# Reading a nanobody interface on a lactococcin 972 family bacteriocin

The surface this nanobody covers is a short β-strand edge flanked by loops, built largely from small, apolar and aromatic residues. It belongs to a lactococcin 972 family bacteriocin from Lactobacillales; bacteriocins are antibacterial proteins that bacteria make.

Target sequence: MKSAKKLMTAFAVTAGLLGTGVGSAVMAASVGGGTWNYGVGLTGTFGYSDYLHNSKTHSASVGRTKSDCNKVTKTKGVWAQSKYTKIPPTGLNYWWSVS

Starting binder sequence: EVQLVESGGGLVQTGGSLRLSCTASGSISNFNFMGWYRQVPGTQYELVAGIFRSGSTLYEDSVKGRFTISRDNAKNTLYLQMNSLKPEDTGMYYCAGKLLGRRQFSWGQGTQVTVSS

Predicted structure:
């Protein structure tokens, strides 16, 4: 698993599935067999990472480092939606994973 | 790519007023959200006031009734009218906004507001 800043390689669009980023019109990415949407929340007070995998247990994470982050794990077909409060919301990293 | 530049900060007495301006290098009509943020020295940043693309506003509780956010799309400028200023309003004030289609915010460099007793 790698940082979103280093892994933005594909555009598969499901704009209506933008968890905490609803209304931002940012394209979701197809990664790891799932759908990933991430970025800074609409009010500039947090980062978010939302990931959905339809056939496997999966996670989404956001934070400063792997040891200082919020990680949300969900079963297949359920959005894993995480957020990390920080102002300014700079220096955040975003992750997804599939078990 | 859109640059934001704050101005209008300064030294003011308790009970005074200041008007902060934030001028953008491009159109502000496409920001989903613009806001004013402040950092009191040695503390965390906080959102002071924000305005959504719809025109809806929000305010931090301690500034409600004293501060007013507004924008002028023709001038590409966001404003913060600050009335009844208190020493606890002292801090560095930043303008920021999120353009439609972007994952990140654009941030200004800040303008200092100092409220003396």
């Amino acid at each position: 698993m790698k940082s979103a800043k280093k892994l933005m390689t594909a555009f598969a669009v499901t704009a209506g599935l933008l968890g905490t980023g609803v209304g931002s019109a940012v394209m979701a990415a197809s990664v790891g067999g799932g759908t990933w949407n991430y970025g800074v929340g609409l009010t500039g007070t947090f980062g978010y990472s939302d990931y959905l995998h339809n056939s496997k247990t999966h996670s989404a994470s956001v934070g400063r480092t792997k040891s200082d982050c919020n990680k949300v794990t969900k079963t297949k077909g359920v959005w894993a939606q995480s957020k990390y409060t920080k102002i300014p919301p700079t220096g955040l990293n975003y992750w997804w994973s599939v078990s | 790519e859109v640059q934001l530049v704050e101005s209008g900060g300064g030294l003011v007495q308790t009970g005074g007023s200041l008007r902060l301006s934030c001028t953008a290098s491009g159109s502000i009509s496409n920001f989903n959200f613009m806001g004013w943020y402040r950092q009191v020295p040695g503390t965390q940043y906080e959102l002071v006031a924000g305005i959504f693309r719809s025109g809806s506003t929000l305010y931090e509780d301690s500034v409600k009734g004293r501060f007013t956010i507004s924008r002028d799309n023709a001038k590409n400028t966001l404003y913060l009218q600050m009335n009844s200023l208190k020493p606890e309003d002292t801090g560095m004030y930043y303008c920021a906004g999120k353009l439609l289609g972007r994952r990140q915010f654009s941030w200004g460099q800040g303008t200092q507001v100092t409220v003396s007793s």

Numbering runs sequentially along each chain, not by an antibody scheme. On the target, the covered strand residues are Tyr38, Gly39, Val40 and Tyr94. Around them lie three loop stretches: Gly23 to Met27, Gly41 to Thr45, and Ile87 to Pro89. None of these residues is charged, so a binder has mostly shape, apolar contact and backbone hydrogen bonds to work with.

In the starting model, binder CDR1 and CDR2 rest on Leu42 and Thr43, while CDR3 runs along the strand. Framework residues join in: Tyr37 hydrogen-bonds to the backbone of Thr43, Leu47 touches Thr45, and Tyr45 and Trp107 cover the proline stretch.

Every gain, loss or tie described here is a computed estimate, as are the structures; nothing has been measured. Each design is compared with the parent sequence, which is replaced only when a design ranks above it.

## CDR1 and CDR2 over Leu42 and Thr43

The first design, Phe52Ala, scores level with the parent sequence. Phe52, in CDR2, lies against target Leu42 and Thr43, and alanine is too short to keep either contact in a stable way. The likely reading is that this aromatic contact adds little to the prediction.

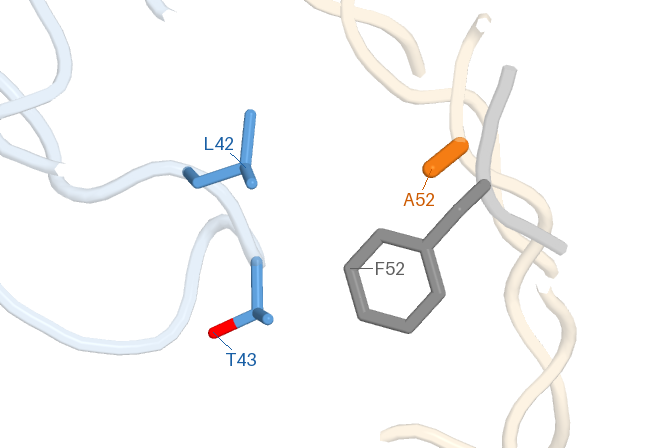
Phe52Ala near target residues Leu42 and Thr43, with the old side chain in gray, the new one in orange and the target in blue. Throughout, dashed lines are the polar contacts of just the one model drawn; a bond that most other predictions lack is treated as absent in the text.

Asn32Ser, in CDR1, also leaves the ranking essentially unchanged. Asn32 sits against target Leu42; the smaller serine only grazes Leu42 and Gly23. Both side chains are small and polar, which probably makes the swap a mild one.

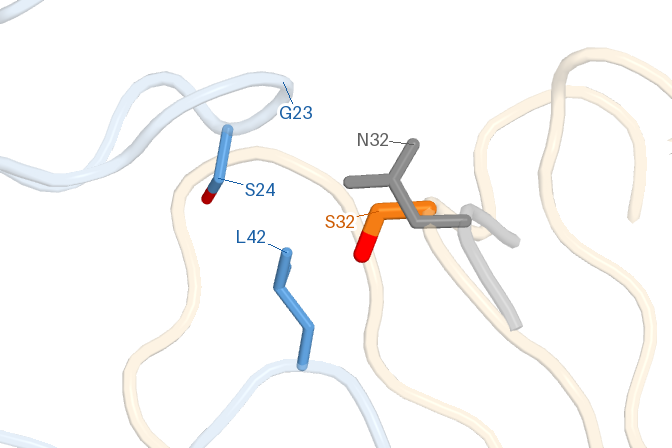
Asn32Ser near target residues Gly23, Ser24 and Leu42.

Phe33Arg/Leu100Arg ranks far below the parent sequence. Phe33, in CDR1, covers target Leu42 and Thr43, while Leu100, in CDR3, lightly touches Gly23, Ser24 and Ala25. The model finds no reliable placement for the double variant, so its contacts cannot be read. Two added positive charges probably suit this uncharged surface poorly, but the pair does not show which arginine matters more.

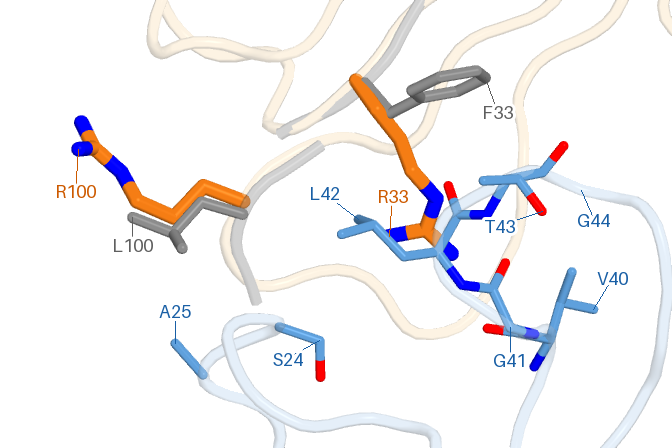
Phe33Arg/Leu100Arg laid onto the earlier design's pose, with target residues Ser24, Ala25, Val40, Gly41, Leu42, Thr43 and Gly44.

With Phe33Thr, the design scores about the same as its parent. Threonine gives up the ring and the contact with target Thr43, but it still rests on Leu42, and its side chain hydrogen-bonds to that residue's backbone. Phe52 also loses its contact with Thr43. The new hydrogen bond may offset the lost apolar contact.

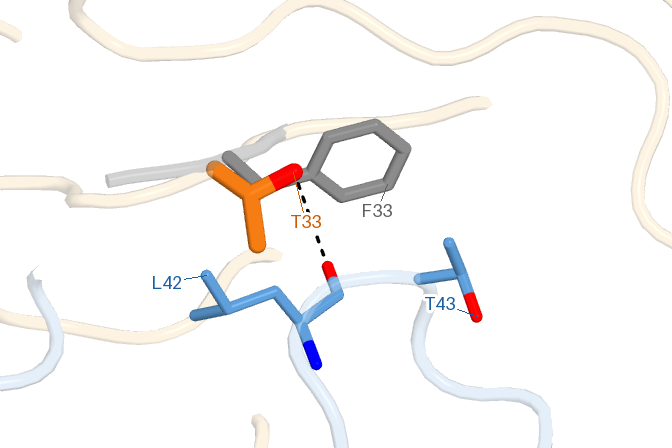
Phe33Thr near target residues Leu42 and Thr43.

Phe33Tyr ranks lower. Tyrosine keeps the ring of Phe33 and adds a hydroxyl, yet the model no longer places the binder with confidence on Leu42 and Thr43. Polarity alone is not a sufficient explanation, since threonine is tolerated here, and the contacts do not supply another.

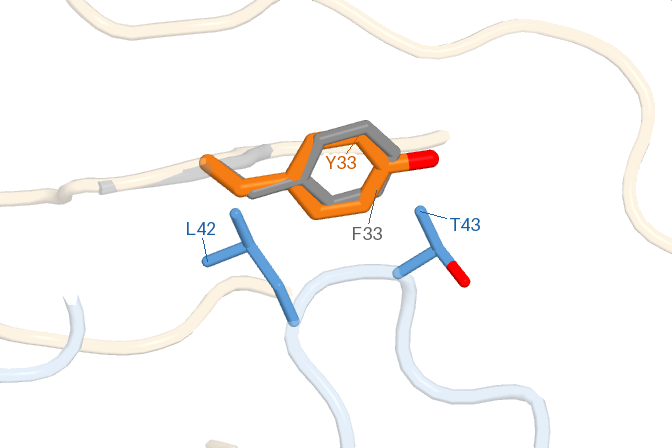
Phe33Tyr laid onto the earlier design's pose, with target residues Leu42 and Thr43.

## CDR3 positions 100, 104 and 105

Leu100Gln makes no real difference to the score. In this parent sequence, Leu100 only brushes target Gly23, Ser24 and Ala25, and glutamine holds no lasting contact there. With so little contact to lose, a neutral result is unsurprising.

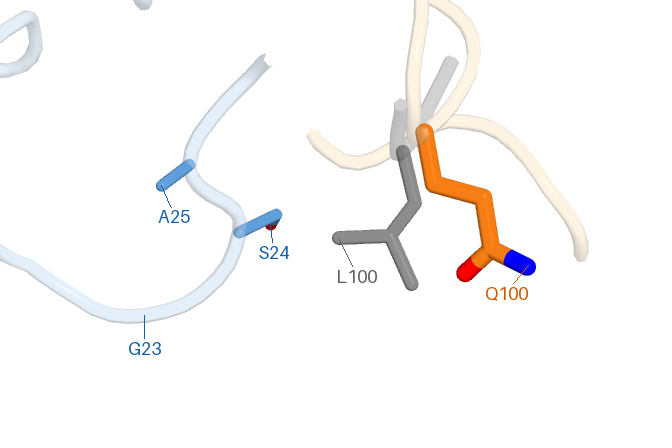
Leu100Gln near target residues Gly23, Ser24 and Ala25.

Gln104Asn is likewise a tie. Gln104 lightly touches target Val40, Pro89 and Tyr94; asparagine, one carbon shorter, reaches only Val40. The chemistry is nearly the same and the contact is slight in both cases, which probably explains the result.

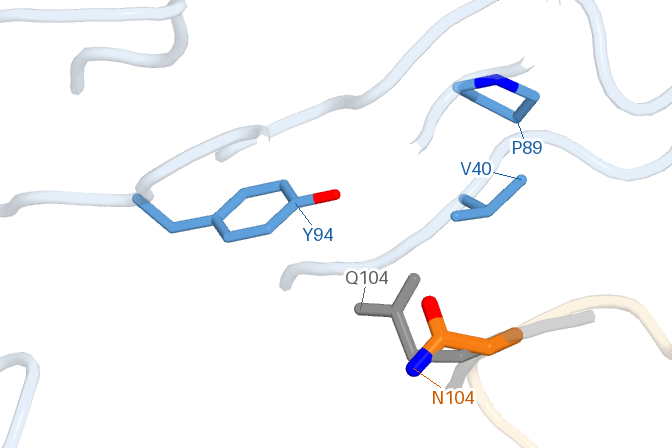
Gln104Asn near target residues Val40, Pro89 and Tyr94.

Phe105Ile ranks above the parent sequence and is carried forward. Phe105 spreads over target Val40, Leu42, Thr43 and Gly44. Isoleucine keeps Val40, gives up the other three and picks up Pro89, while the whole pose shifts and Lys98 comes to rest on Val40. A compact aliphatic side chain may fit better beside Val40 than a flat ring, although the shift makes the cause hard to pin down.

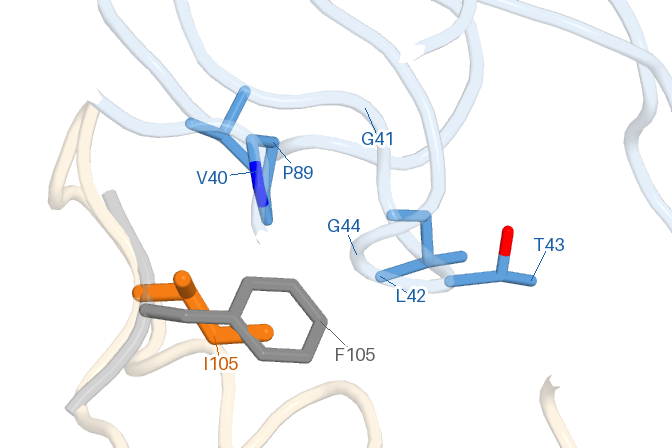
Phe105Ile near target residues Val40, Gly41, Leu42, Thr43, Gly44 and Pro89.

## Lys98 and Arg103 along the strand

Lys98Asn, made in the parent sequence that now carries Ile105, ranks lower. Lys98, in CDR3, lies along target Val40. Asparagine moves to Leu42, touching it and hydrogen-bonding through its side chain to the backbone there. The pose shifts, however, and Arg103 loses its contact with Val26. The new hydrogen bond apparently does not make up for that rearrangement.

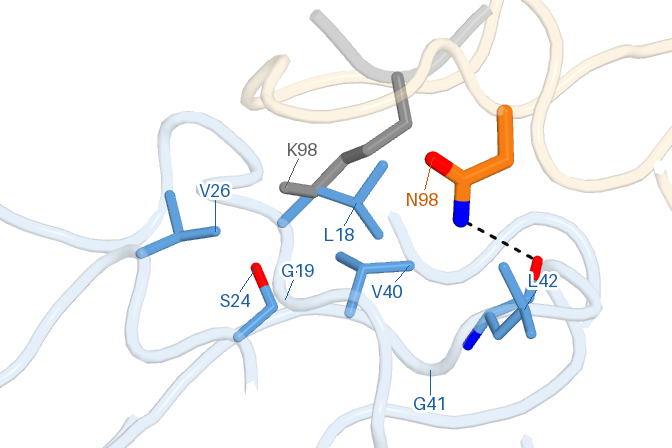
Lys98Asn near target residues Leu18, Gly19, Ser24, Val26, Val40, Gly41 and Leu42.

Arg103Tyr falls far below the parent sequence. In CDR3, Arg103 rests on target Val26 and Tyr38, and its side chain hydrogen-bonds to Tyr38 itself and to the backbones of Met27 and Tyr38. Its own backbone also pairs with that of Val40. With tyrosine, no trustworthy pose emerges. Tyrosine lacks arginine's charge and its several hydrogen-bonding groups, so it probably cannot replace this network.

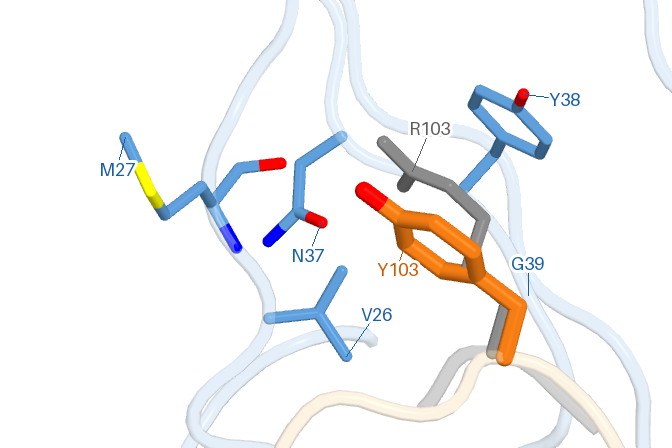
Arg103Tyr laid onto the earlier design's pose, with target residues Val26, Met27, Asn37, Tyr38 and Gly39.

## Positions 58, 104 and 101

Leu58Ile/Gln104Trp scores above the parent sequence, and both changes are kept. Residue 58, in CDR2, has no steady target contact before or after. At 104, glutamine's light touches give way to a tryptophan lying across target Tyr38, Gly39, Val40 and Tyr94. Arg103 gains Gly39, while Ile105 loses Pro89. The large aromatic surface is a plausible source of the gain, but the two changes arrive together and neither can be credited alone.

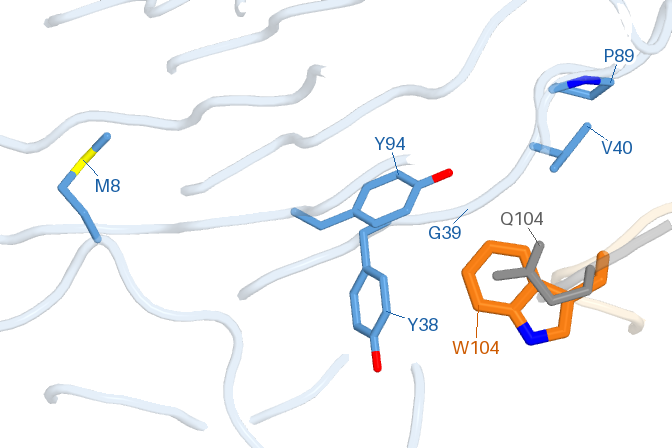
Gln104Trp near target residues Met8, Tyr38, Gly39, Val40, Pro89 and Tyr94.

Gly101Glu ranks higher again and joins the parent sequence. Gly101, in CDR3, pairs backbone to backbone with target Ser24. Glutamate loses that pairing and only skims Ala25 and Val26, while neighboring Leu100 now pairs through its backbone with Ala25. Phe52 lets go of Thr43. The relocated backbone pairing may help, but glutamate's own contacts are too light to explain the gain.

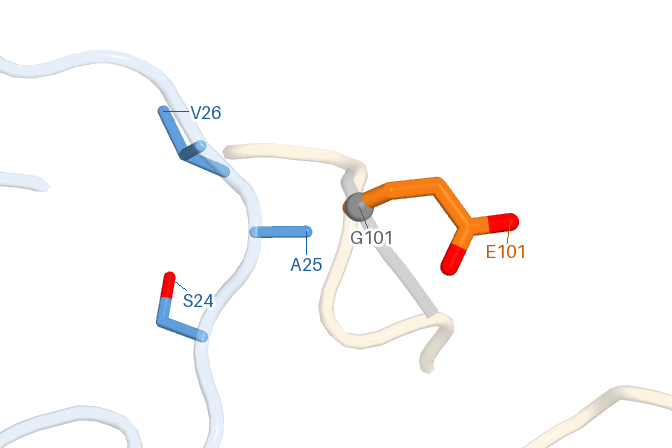
Gly101Glu near target residues Ser24, Ala25 and Val26.

## CDR2 position 52 in the new context

Phe52Tyr ranks below the parent sequence. Phenylalanine and tyrosine both rest on target Leu42, but with tyrosine, Arg103 loses its contact with Gly39. The added hydroxyl gains no hydrogen bond to the target, so it probably brings polarity to an apolar contact without any return.

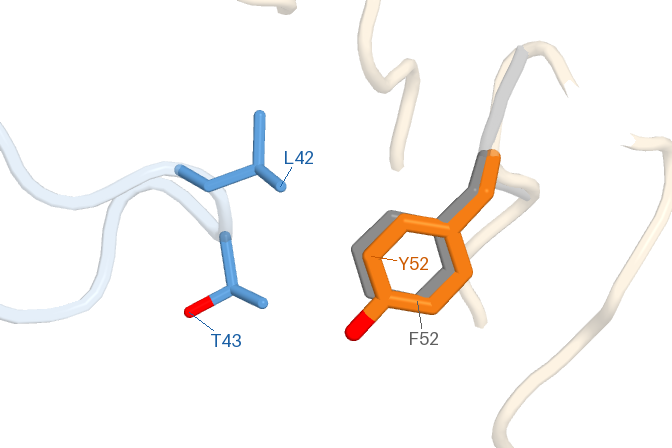
Phe52Tyr, with the old binder laid onto the new pose, near target residues Leu42 and Thr43.

## CDR3 against the Ser24 loop and the strand

Leu100Gly scores lower. In the current parent sequence, Leu100 is well engaged: it rests on target Ser24, its backbone hydrogen-bonds to that residue, and it pairs with the backbone of Ala25. Glycine holds none of this. The pose shifts, and Arg103 loses both its contact with Tyr38 and its side-chain hydrogen bond to the backbone there. New contacts from Phe52, Lys98 and Trp104 do not compensate. Glycine has no side chain to fill the space, which probably loosens this part of the loop.

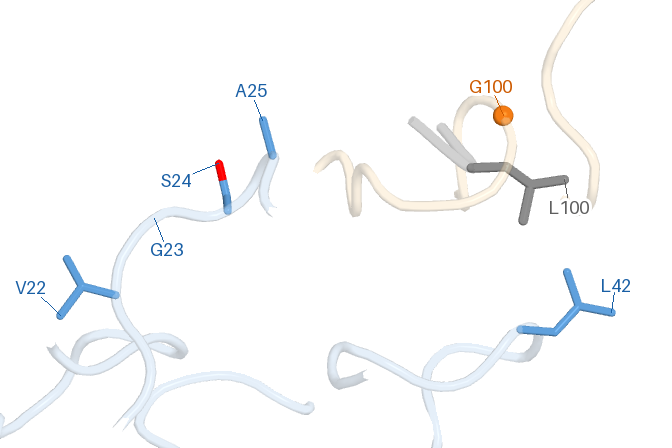
Leu100Gly near target residues Val22, Gly23, Ser24, Ala25 and Leu42.

Lys98Thr/Trp104Gln comes out even with the parent sequence. Lys98 had rested on target Val40 and Leu42; threonine instead hydrogen-bonds through its side chain to the backbone of Leu42. Trp104's broad contact shrinks to glutamine's light touch on Val40. Backbone pairings at Leu100 and Arg103 disappear, while Tyr37 gains Ile87, Phe52 gains Thr43, and Ile105 trades Val40 for Pro89. These gains and losses may roughly balance, but the effect of each change stays hidden.

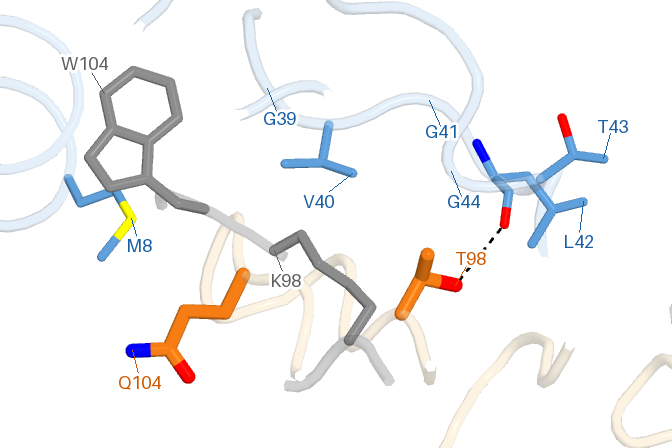
Lys98Thr/Trp104Gln near target residues Met8, Gly39, Val40, Gly41, Leu42, Thr43 and Gly44.

Leu100Ile holds level too. Isoleucine exchanges the Ser24 contacts for target Gly23 and Ala25, and pairs through its backbone with Ala25 and Val26. It is as apolar as leucine and similar in size, which probably lets it do the same job.

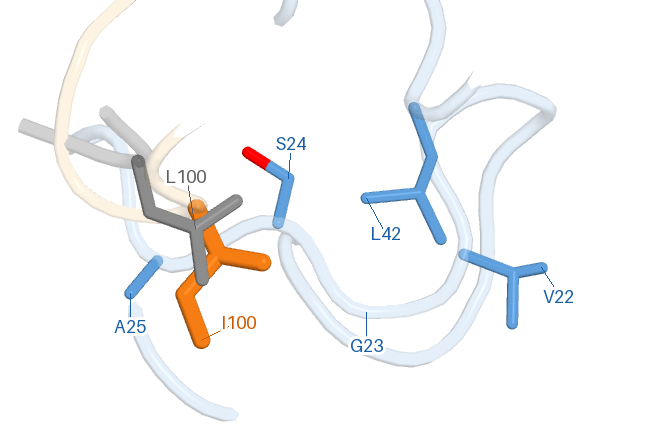
Leu100Ile near target residues Val22, Gly23, Ser24, Ala25 and Leu42.

Leu100Ser drops far below the parent sequence. Serine keeps no steady contact with the target, the pose shifts, and Arg103 again loses its contact and side-chain hydrogen bond at Tyr38. New contacts from Tyr37, Lys98 and Trp104 do not rescue the score. A small, polar side chain probably cannot replace leucine's apolar bulk.

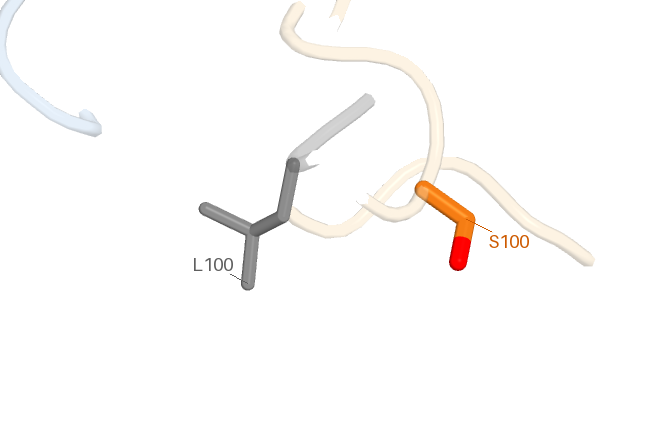
Leu100Ser, with the old binder laid onto the new pose and no target residue close enough to be drawn.

## The complete interface

The best design carries Leu58Ile, Gly101Glu, Gln104Trp and Phe105Ile, and ranks far above the starting sequence. Its interface is predicted with moderate confidence.

Final binder sequence: EVQLVESGGGLVQTGGSLRLSCTASGSISNFNFMGWYRQVPGTQYELVAGIFRSGSTIYEDSVKGRFTISRDNAKNTLYLQMNSLKPEDTGMYYCAGKLLERRWISWGQGTQVTVSS

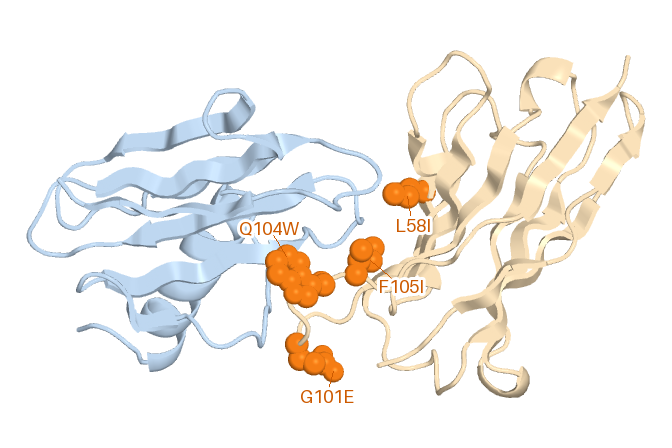
The whole final complex, with the target in pale blue, the binder in pale orange and the side chains that differ from the start shown as orange spheres.

## What this target wants from a binder

The predictions favor a CDR3 that lies along the Tyr38 to Val40 strand and reaches the Ser24 loop. Arginine at 103 looks central: it combines contact with hydrogen bonds, and the one replacement tried, tyrosine, fares very poorly. Position 100 favors a medium-sized aliphatic side chain, leucine or isoleucine, once the loop is engaged; glycine and serine are best avoided there. Glutamine was neutral, but only in the starting context, where leucine barely made contact.

At 105, beside Val40, isoleucine is favored over phenylalanine. Glutamate is favored over glycine at 101, for reasons the contacts leave open. Tryptophan at 104 offers broad contact, but its value is unproven: it arrived with Leu58Ile, and its removal alongside Lys98Thr cost nothing. At 98, asparagine ranked lower in an earlier parent sequence, while threonine has been seen only in that neutral pair.

Over Leu42 and Thr43, the demands are looser. Position 33 accepts phenylalanine or threonine, and position 32 asparagine or serine. Position 52 tolerated alanine in the starting context. Tyrosine is disfavored at both 33 and 52, and arginine at 33 and 100 together is a combination to avoid. The framework contacts from Tyr37, Tyr45, Leu47 and Trp107 persist in the final model, but no change tested them, so keeping them is a cautious choice, not a demonstrated need.